# Swaps in a nanobody against a Planctomycetota winged helix-turn-helix domain-containing protein

Target sequence: MATAVPTSCVTHIGDTAGIVWQILSKSGPMSMAMLVKVVGEPRDSVMQALGWLAREDKICIDEEGRRRTVSLKRP

Starting nanobody, numbered sequentially along the chain: QVQLVESGGGLVQSGDSLRLSCTASGRISSLNPLGWYRQAPGKRRELVADIITKNFINYADSVKGRFTISRDNTKDTVYLQMNSLKPEDTAVYYCNAQSFRERRDYWGKGTQVTVSS

Folding the sequences together gives this model.
Amino acid sequence: MATAVPTSCVTHIGDTAGIVWQILSKSGPMSMAMLVKVVGEPRDSVMQALGWLAREDKICIDEEGRRRTVSLKRP
Amino acid sequence: QVQLVESGGGLVQSGDSLRLSCTASGRISSLNPLGWYRQAPGKRRELVADIITKNFINYADSVKGRFTISRDNTKDTVYLQMNSLKPEDTAVYYCNAQSFRERRDYWGKGTQVTVSS
């Protein structure tokens, strides 16, 4: 019988990055607070996923006052 | 490579319910969106429902309020609960899953749902 293996951090962060990317691609720009709510994971996990996407040059985070809006970069 | 296998289709009468299941050969936690599409004879394949998270679900207008999509990552399975079925819901239903990391889709072979009046 197969034994369950804990999910590695690269797998978990990558999975969350995929979720974030798919949500933004369908919804368009979204506030950071709403993104965390819609993803439904701890805020820290979502921030790690944003770091992944930023490293891949796939997102913008725009500031207007205290509001932060996350969006996908155009190619 | 992930393989998707649909089950739960069949012949039912108008007003009945059916639950479709789609089981993956690999982890669905890394697949988003997971979705159900349908194709009736002579028509184009259309989205029925897809799910990314329980807080991000989309339905075709024609099925809202009647169908519910869900996923169980521990069983690597996505479900479509179909209530109040109508003859116009008759179609082959296909499971679809997208992989962000692999940049590709996976499709099942489909399951027939037939709703008689």

All structures and binding effects here are predictions from modelled interfaces, not measurements.

## I to T at position 52, F to Y at position 100

This variant ranks far lower than the start, and no reliable pose emerges. In the starting binder, I52 in CDR2 packs against target I19, Q22, I23 and K26, while F100 in CDR3 rests on target G18 and W21. Both swaps put a hydroxyl into a packing site, which may be costly, but their effects cannot be separated.

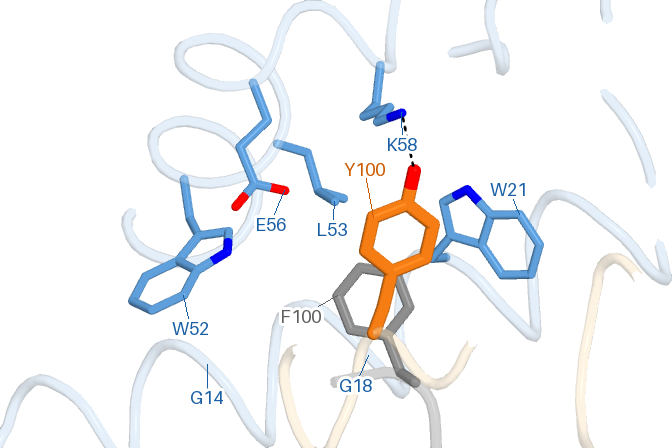
F to Y at position 100 near target G18, W21 and L53, with the old side chain gray, the new one orange and target residues blue. These views use one predicted model apiece and draw its polar contacts as dashes; some don't hold up in repeat predictions, and the text doesn't count them.

## N to T at position 32, R to E at position 103

Predicted binding is improved, and this variant becomes the running best. In CDR1, T32 keeps the backbone hydrogen bond to target Q22 and adds packing on target G18 and I19. E103 makes no lasting contact, but removes a positive charge near target K58, plausibly easing repulsion. Binder S30 also gains a hydrogen bond to target D15, and F100 extends to target A17 and L53.

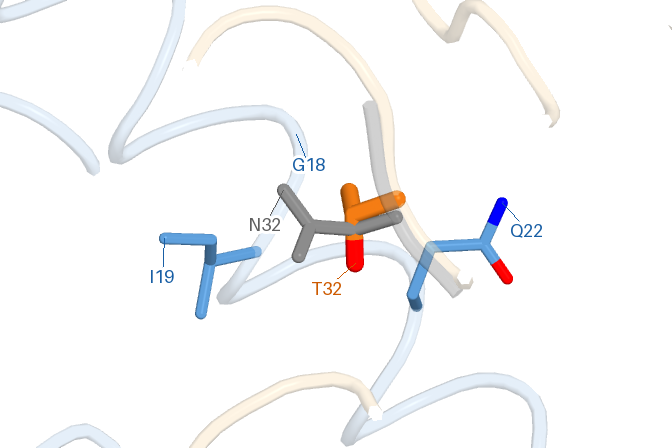
N to T at position 32, with target G18, I19 and Q22.

## T to I at position 53, F to A at position 100

Predicted binding is much weaker, with no dependable pose. Binder T53 hydrogen-bonds to the backbone of target V38 and packs on target V39. Isoleucine lacks its hydroxyl, and alanine removes the ring at position 100, so both CDR2 and CDR3 probably lose an anchor.

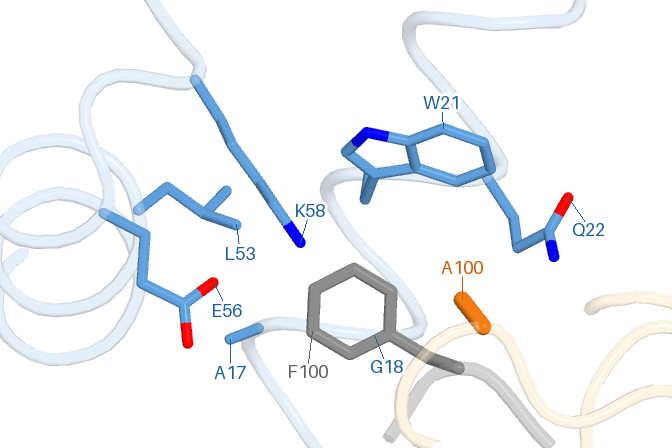
F to A at position 100, with target A17, G18, W21 and L53.

## F to I at position 100, E to W at position 103

The pair ranks far below the running best. I100 touches target G18 and Q22 but gives up A17, W21 and L53, suggesting that a branched side chain cannot replace the ring. W103 finds no steady partner, and binder R27 and S30 lose their salt bridge and hydrogen bond to target D15.

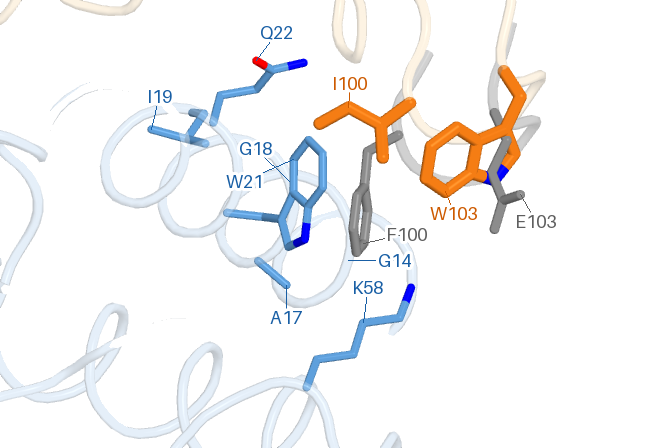
F to I at position 100 and E to W at position 103, with target G18, W21, Q22 and K58.

## S to D at position 30, D to E at position 50, F to V at position 100, R to I at position 101

Predicted binding is greatly reduced. D30 loses the hydrogen bond to target D15, possibly through charge repulsion, and V100 retains only target G18. I101 lies on target D15, whereas R101 packed on target W52. E50 preserves the salt bridge to target K26, so the damage more likely comes from the other swaps.

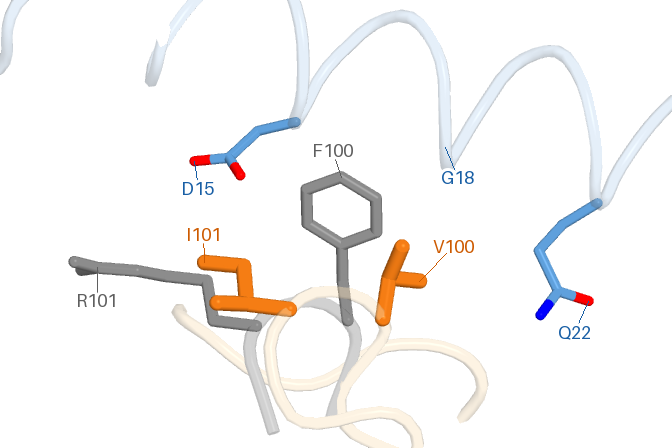
F to V at position 100 and R to I at position 101, with the old binder laid onto the new pose beside target D15, G18 and Q22.

## L to F at position 31, K to R at position 54, N to R at position 55, Q to R at position 98

This variant ranks much lower. Like N55 in CDR2, R55 hydrogen-bonds to the backbone of target K37 and packs on V38, but it brings a positive charge close to that lysine, which may be unfavorable. Binder positions 31 and 54 still lack steady contacts, position 98 still only grazes target Q22, and R101 leaves target W52.

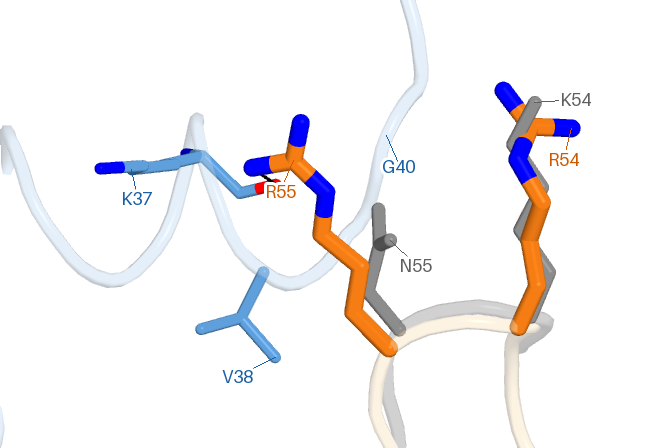
N to R at position 55 and K to R at position 54, with target K37, V38 and G40.

## S to N at position 29, P to S at position 33

Predicted binding weakens sharply. Position 29 only brushes target D15 either way, while S33 gives up most of proline's packing on target Q22. Binder Q98 gains a hydrogen bond to Q22, but CDR1 loses its bonds to target D15 and its packing on target I19, perhaps because the loop shifts.

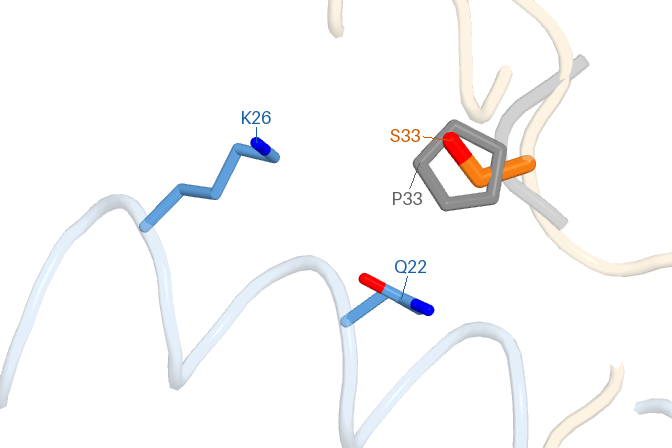
P to S at position 33, with target Q22 and K26.

## R to K at position 27, P to Q at position 33, N to Y at position 55, F to N at position 56

These swaps rank far lower and leave the pose uncertain. All alter interface residues, including binder R27, which pairs with target D15. One plausible cost is replacing F56, a CDR2 ring that covers target I23, K26, S27 and V38, with a small polar amide.

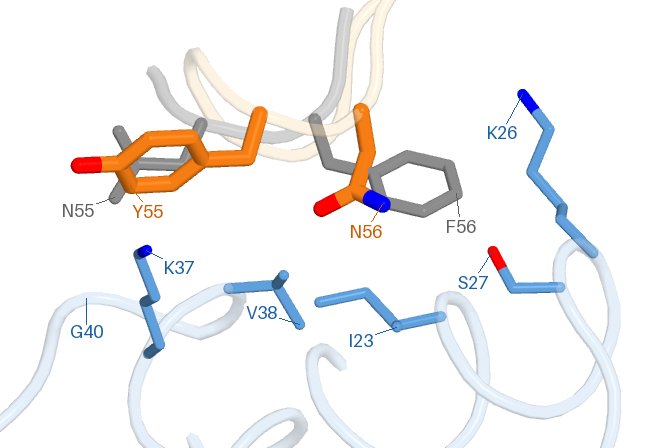
F to N at position 56 and N to Y at position 55, with target I23, K26, S27, K37 and V38.

## S to K at position 29, F to Y at position 56

Predicted binding is weaker. Y56 covers the same target residues as F56, K29 still only skims target D15, and binder Q98 gains a hydrogen bond to target Q22. The contacts do not explain the decline.

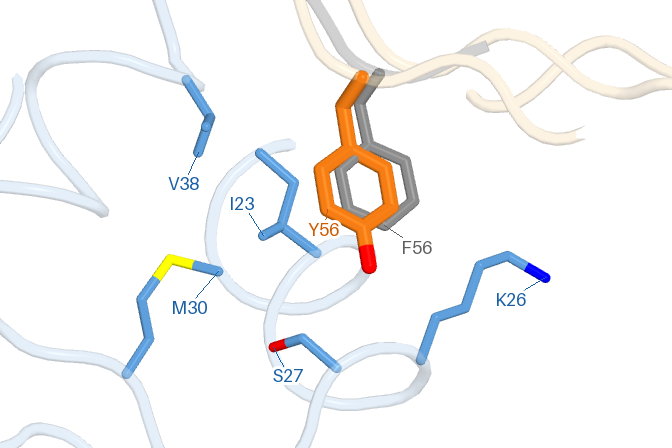
F to Y at position 56, with target I23, K26, S27, M30 and V38.

## N to S at position 55, F to L at position 56

The variant falls far below the running best. S55 hydrogen-bonds to the backbone of target V38 instead of K37, and L56 reaches only target I23. Binder I52 also loses target I19 and I23, suggesting that the smaller side chains leave CDR2 poorly seated.

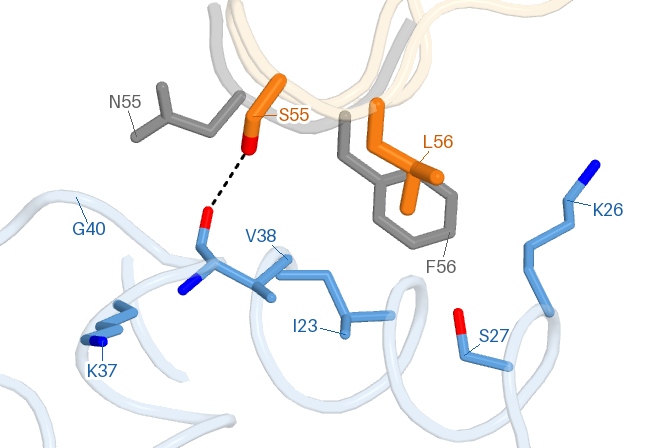
F to L at position 56 and N to S at position 55, with target I23, K26, K37 and V38.

## N to V at position 55, Q to L at position 98

A large drop in predicted binding follows. V55 packs on target V38 but loses the hydrogen bond to K37, and L98, like glutamine, scarcely reaches target Q22. Binder T32, I52 and R101 lose contacts with target Q22, I19 and W52, respectively. The added hydrophobicity seems to bring no compensating packing.

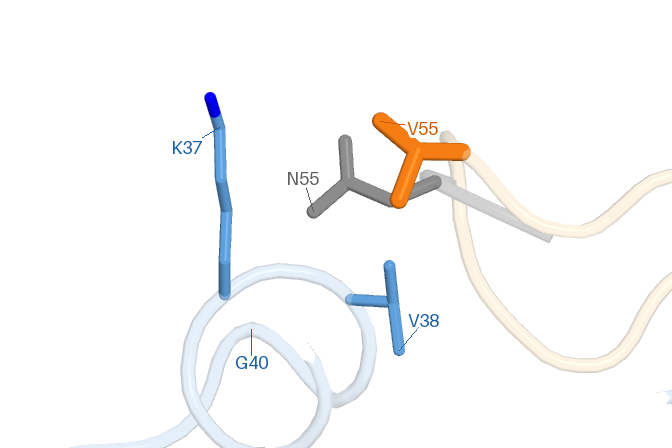
N to V at position 55, with target K37, V38 and G40.

## N to F at position 55, N to T at position 58

Predicted binding is stronger, and both swaps join the running best. F55 gives up the hydrogen bond to target K37 but lies across target V38 and G40, where glycine leaves room for a flat ring. T58 hydrogen-bonds to target K26, whereas N58 had no steady partner. Either change could account for the gain.

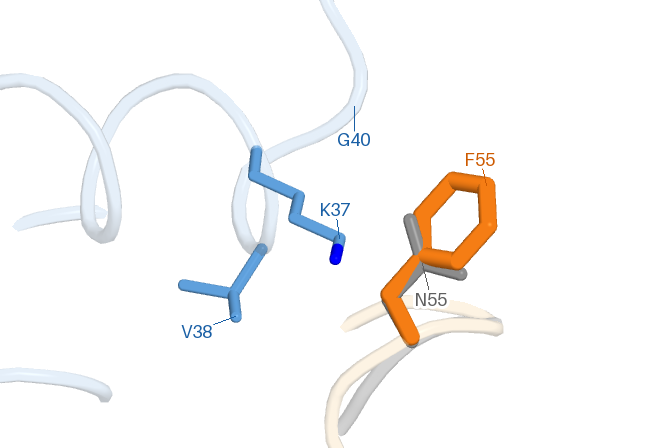
N to F at position 55, with target K37, V38 and G40.

## S to T at position 30, P to S at position 33, F to L at position 55, F to K at position 100

This combination ranks much lower. K100 hardly touches target W21, leaving the ring's former site largely vacant, and L55 trades target G40 for K37. CDR1 also loosens: S33 only grazes target Q22, T32 loses target I19 and its hydrogen bond to Q22, and the bonds to target D15 disappear.

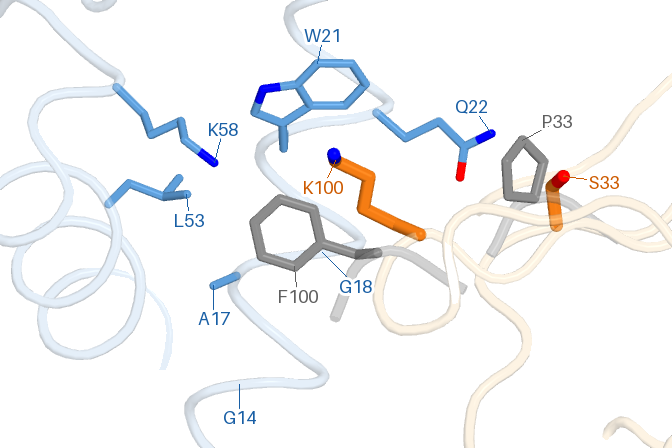
F to K at position 100 and P to S at position 33, with target G18, W21, Q22 and L53.

## P to I at position 33, L to R at position 34, Q to F at position 98, F to W at position 100

The variant ranks higher and becomes the running best. W100 keeps target G18, W21 and L53, loses A17 and adds Q22 and K58. F98 packs on target W21 and Q22, and E103 now also meets W21. I33 loses proline's contact with Q22, but binder R34 and T32 hydrogen-bond to that residue, although R34 sits near the like charge of target K26. The broader aromatic packing and new hydrogen bonds may together outweigh the loss of CDR1's bonds to target D15.

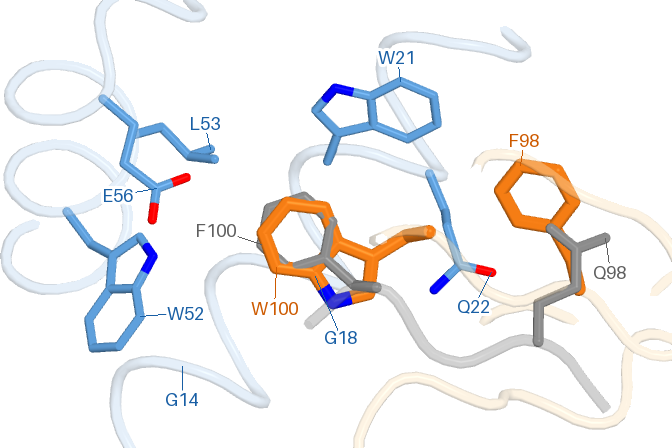
F to W at position 100 and Q to F at position 98, with target G18, W21, Q22 and L53.

## W to E at position 100, R to N at position 101

Predicted binding is greatly reduced, and no credible pose is found. The swaps replace a large ring with a carboxylate and remove the salt bridge that binder R101 now makes with target E56. CDR3 probably loses both packing and charge pairing.

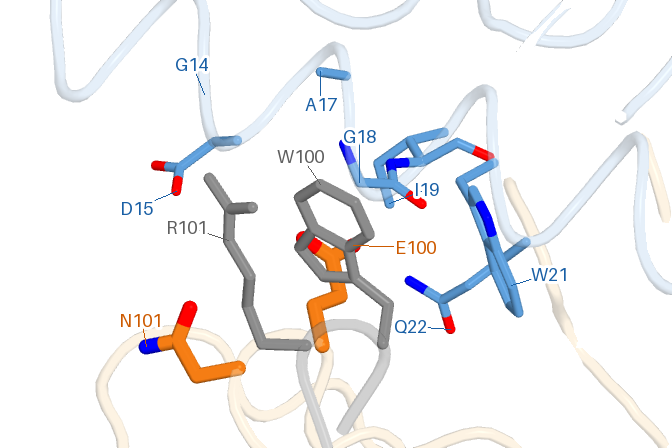
W to E at position 100 and R to N at position 101, with the variant laid onto the earlier design's pose beside target G18, W21 and Q22.

## F to W at position 56, F to L at position 98

These swaps rank far lower. Despite its size, W56 keeps only target I23 and V38, and L98 loses target W21. Binder T32 and R34 lose their hydrogen bonds to target Q22, while S29 gains packing on target V10 and W52, suggesting a shifted binder.

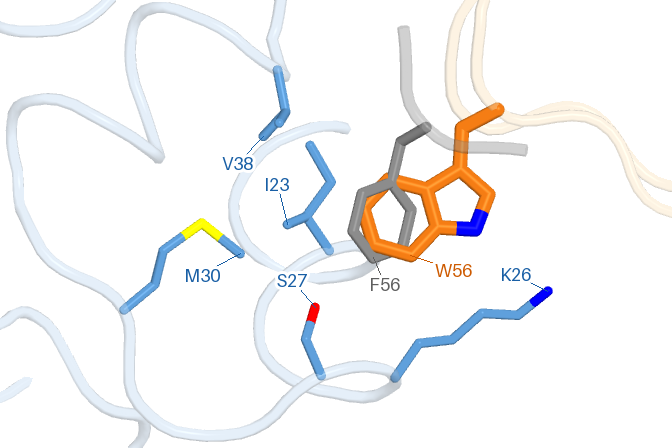
F to W at position 56, with target I23, K26, S27, M30 and V38.

## The best design and what the target favors

The best design carries T32, I33, R34, F55, T58, F98, W100 and E103. It ranks far above the start, and its interface is modelled with confidence.

Final sequence: QVQLVESGGGLVQSGDSLRLSCTASGRISSLTIRGWYRQAPGKRRELVADIITKFFITYADSVKGRFTISRDNTKDTVYLQMNSLKPEDTAVYYCNAFSWREERDYWGKGTQVTVSS

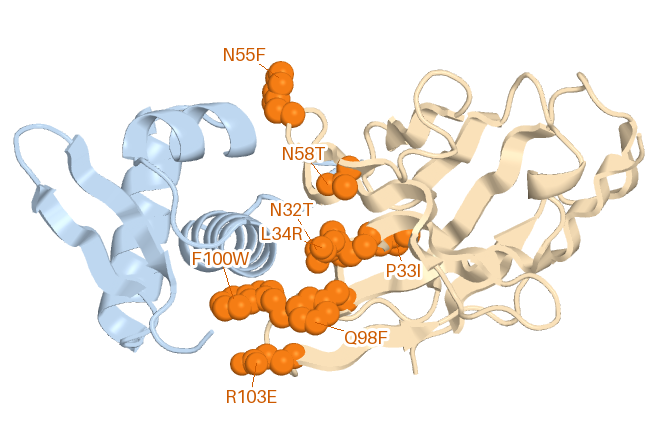
The final complex, with the target pale blue, the binder pale orange and side chains that differ from the start as orange spheres.

Because swaps come in groups, individual preferences remain inferences. The predictions favor aromatic packing along the target helix spanning G18 to S27: binder W100 and F98 around target W21 and Q22, and I52 and F56 over target I23 and K26. Near target V38, they favor a ring at binder position 55 and a backbone-bonding hydroxyl at 53.

The favored polar contacts are hydrogen bonds from binder T32 and R34 to target Q22, and salt bridges from binder D50 and R101 to target K26 and E56. Binder T58 also lies against K26, while the bonds to target D15 appear dispensable.

The predictions argue against non-aromatic side chains at binder position 100, replacing F56 even with another ring, and placing positive charge near target K37 or K58.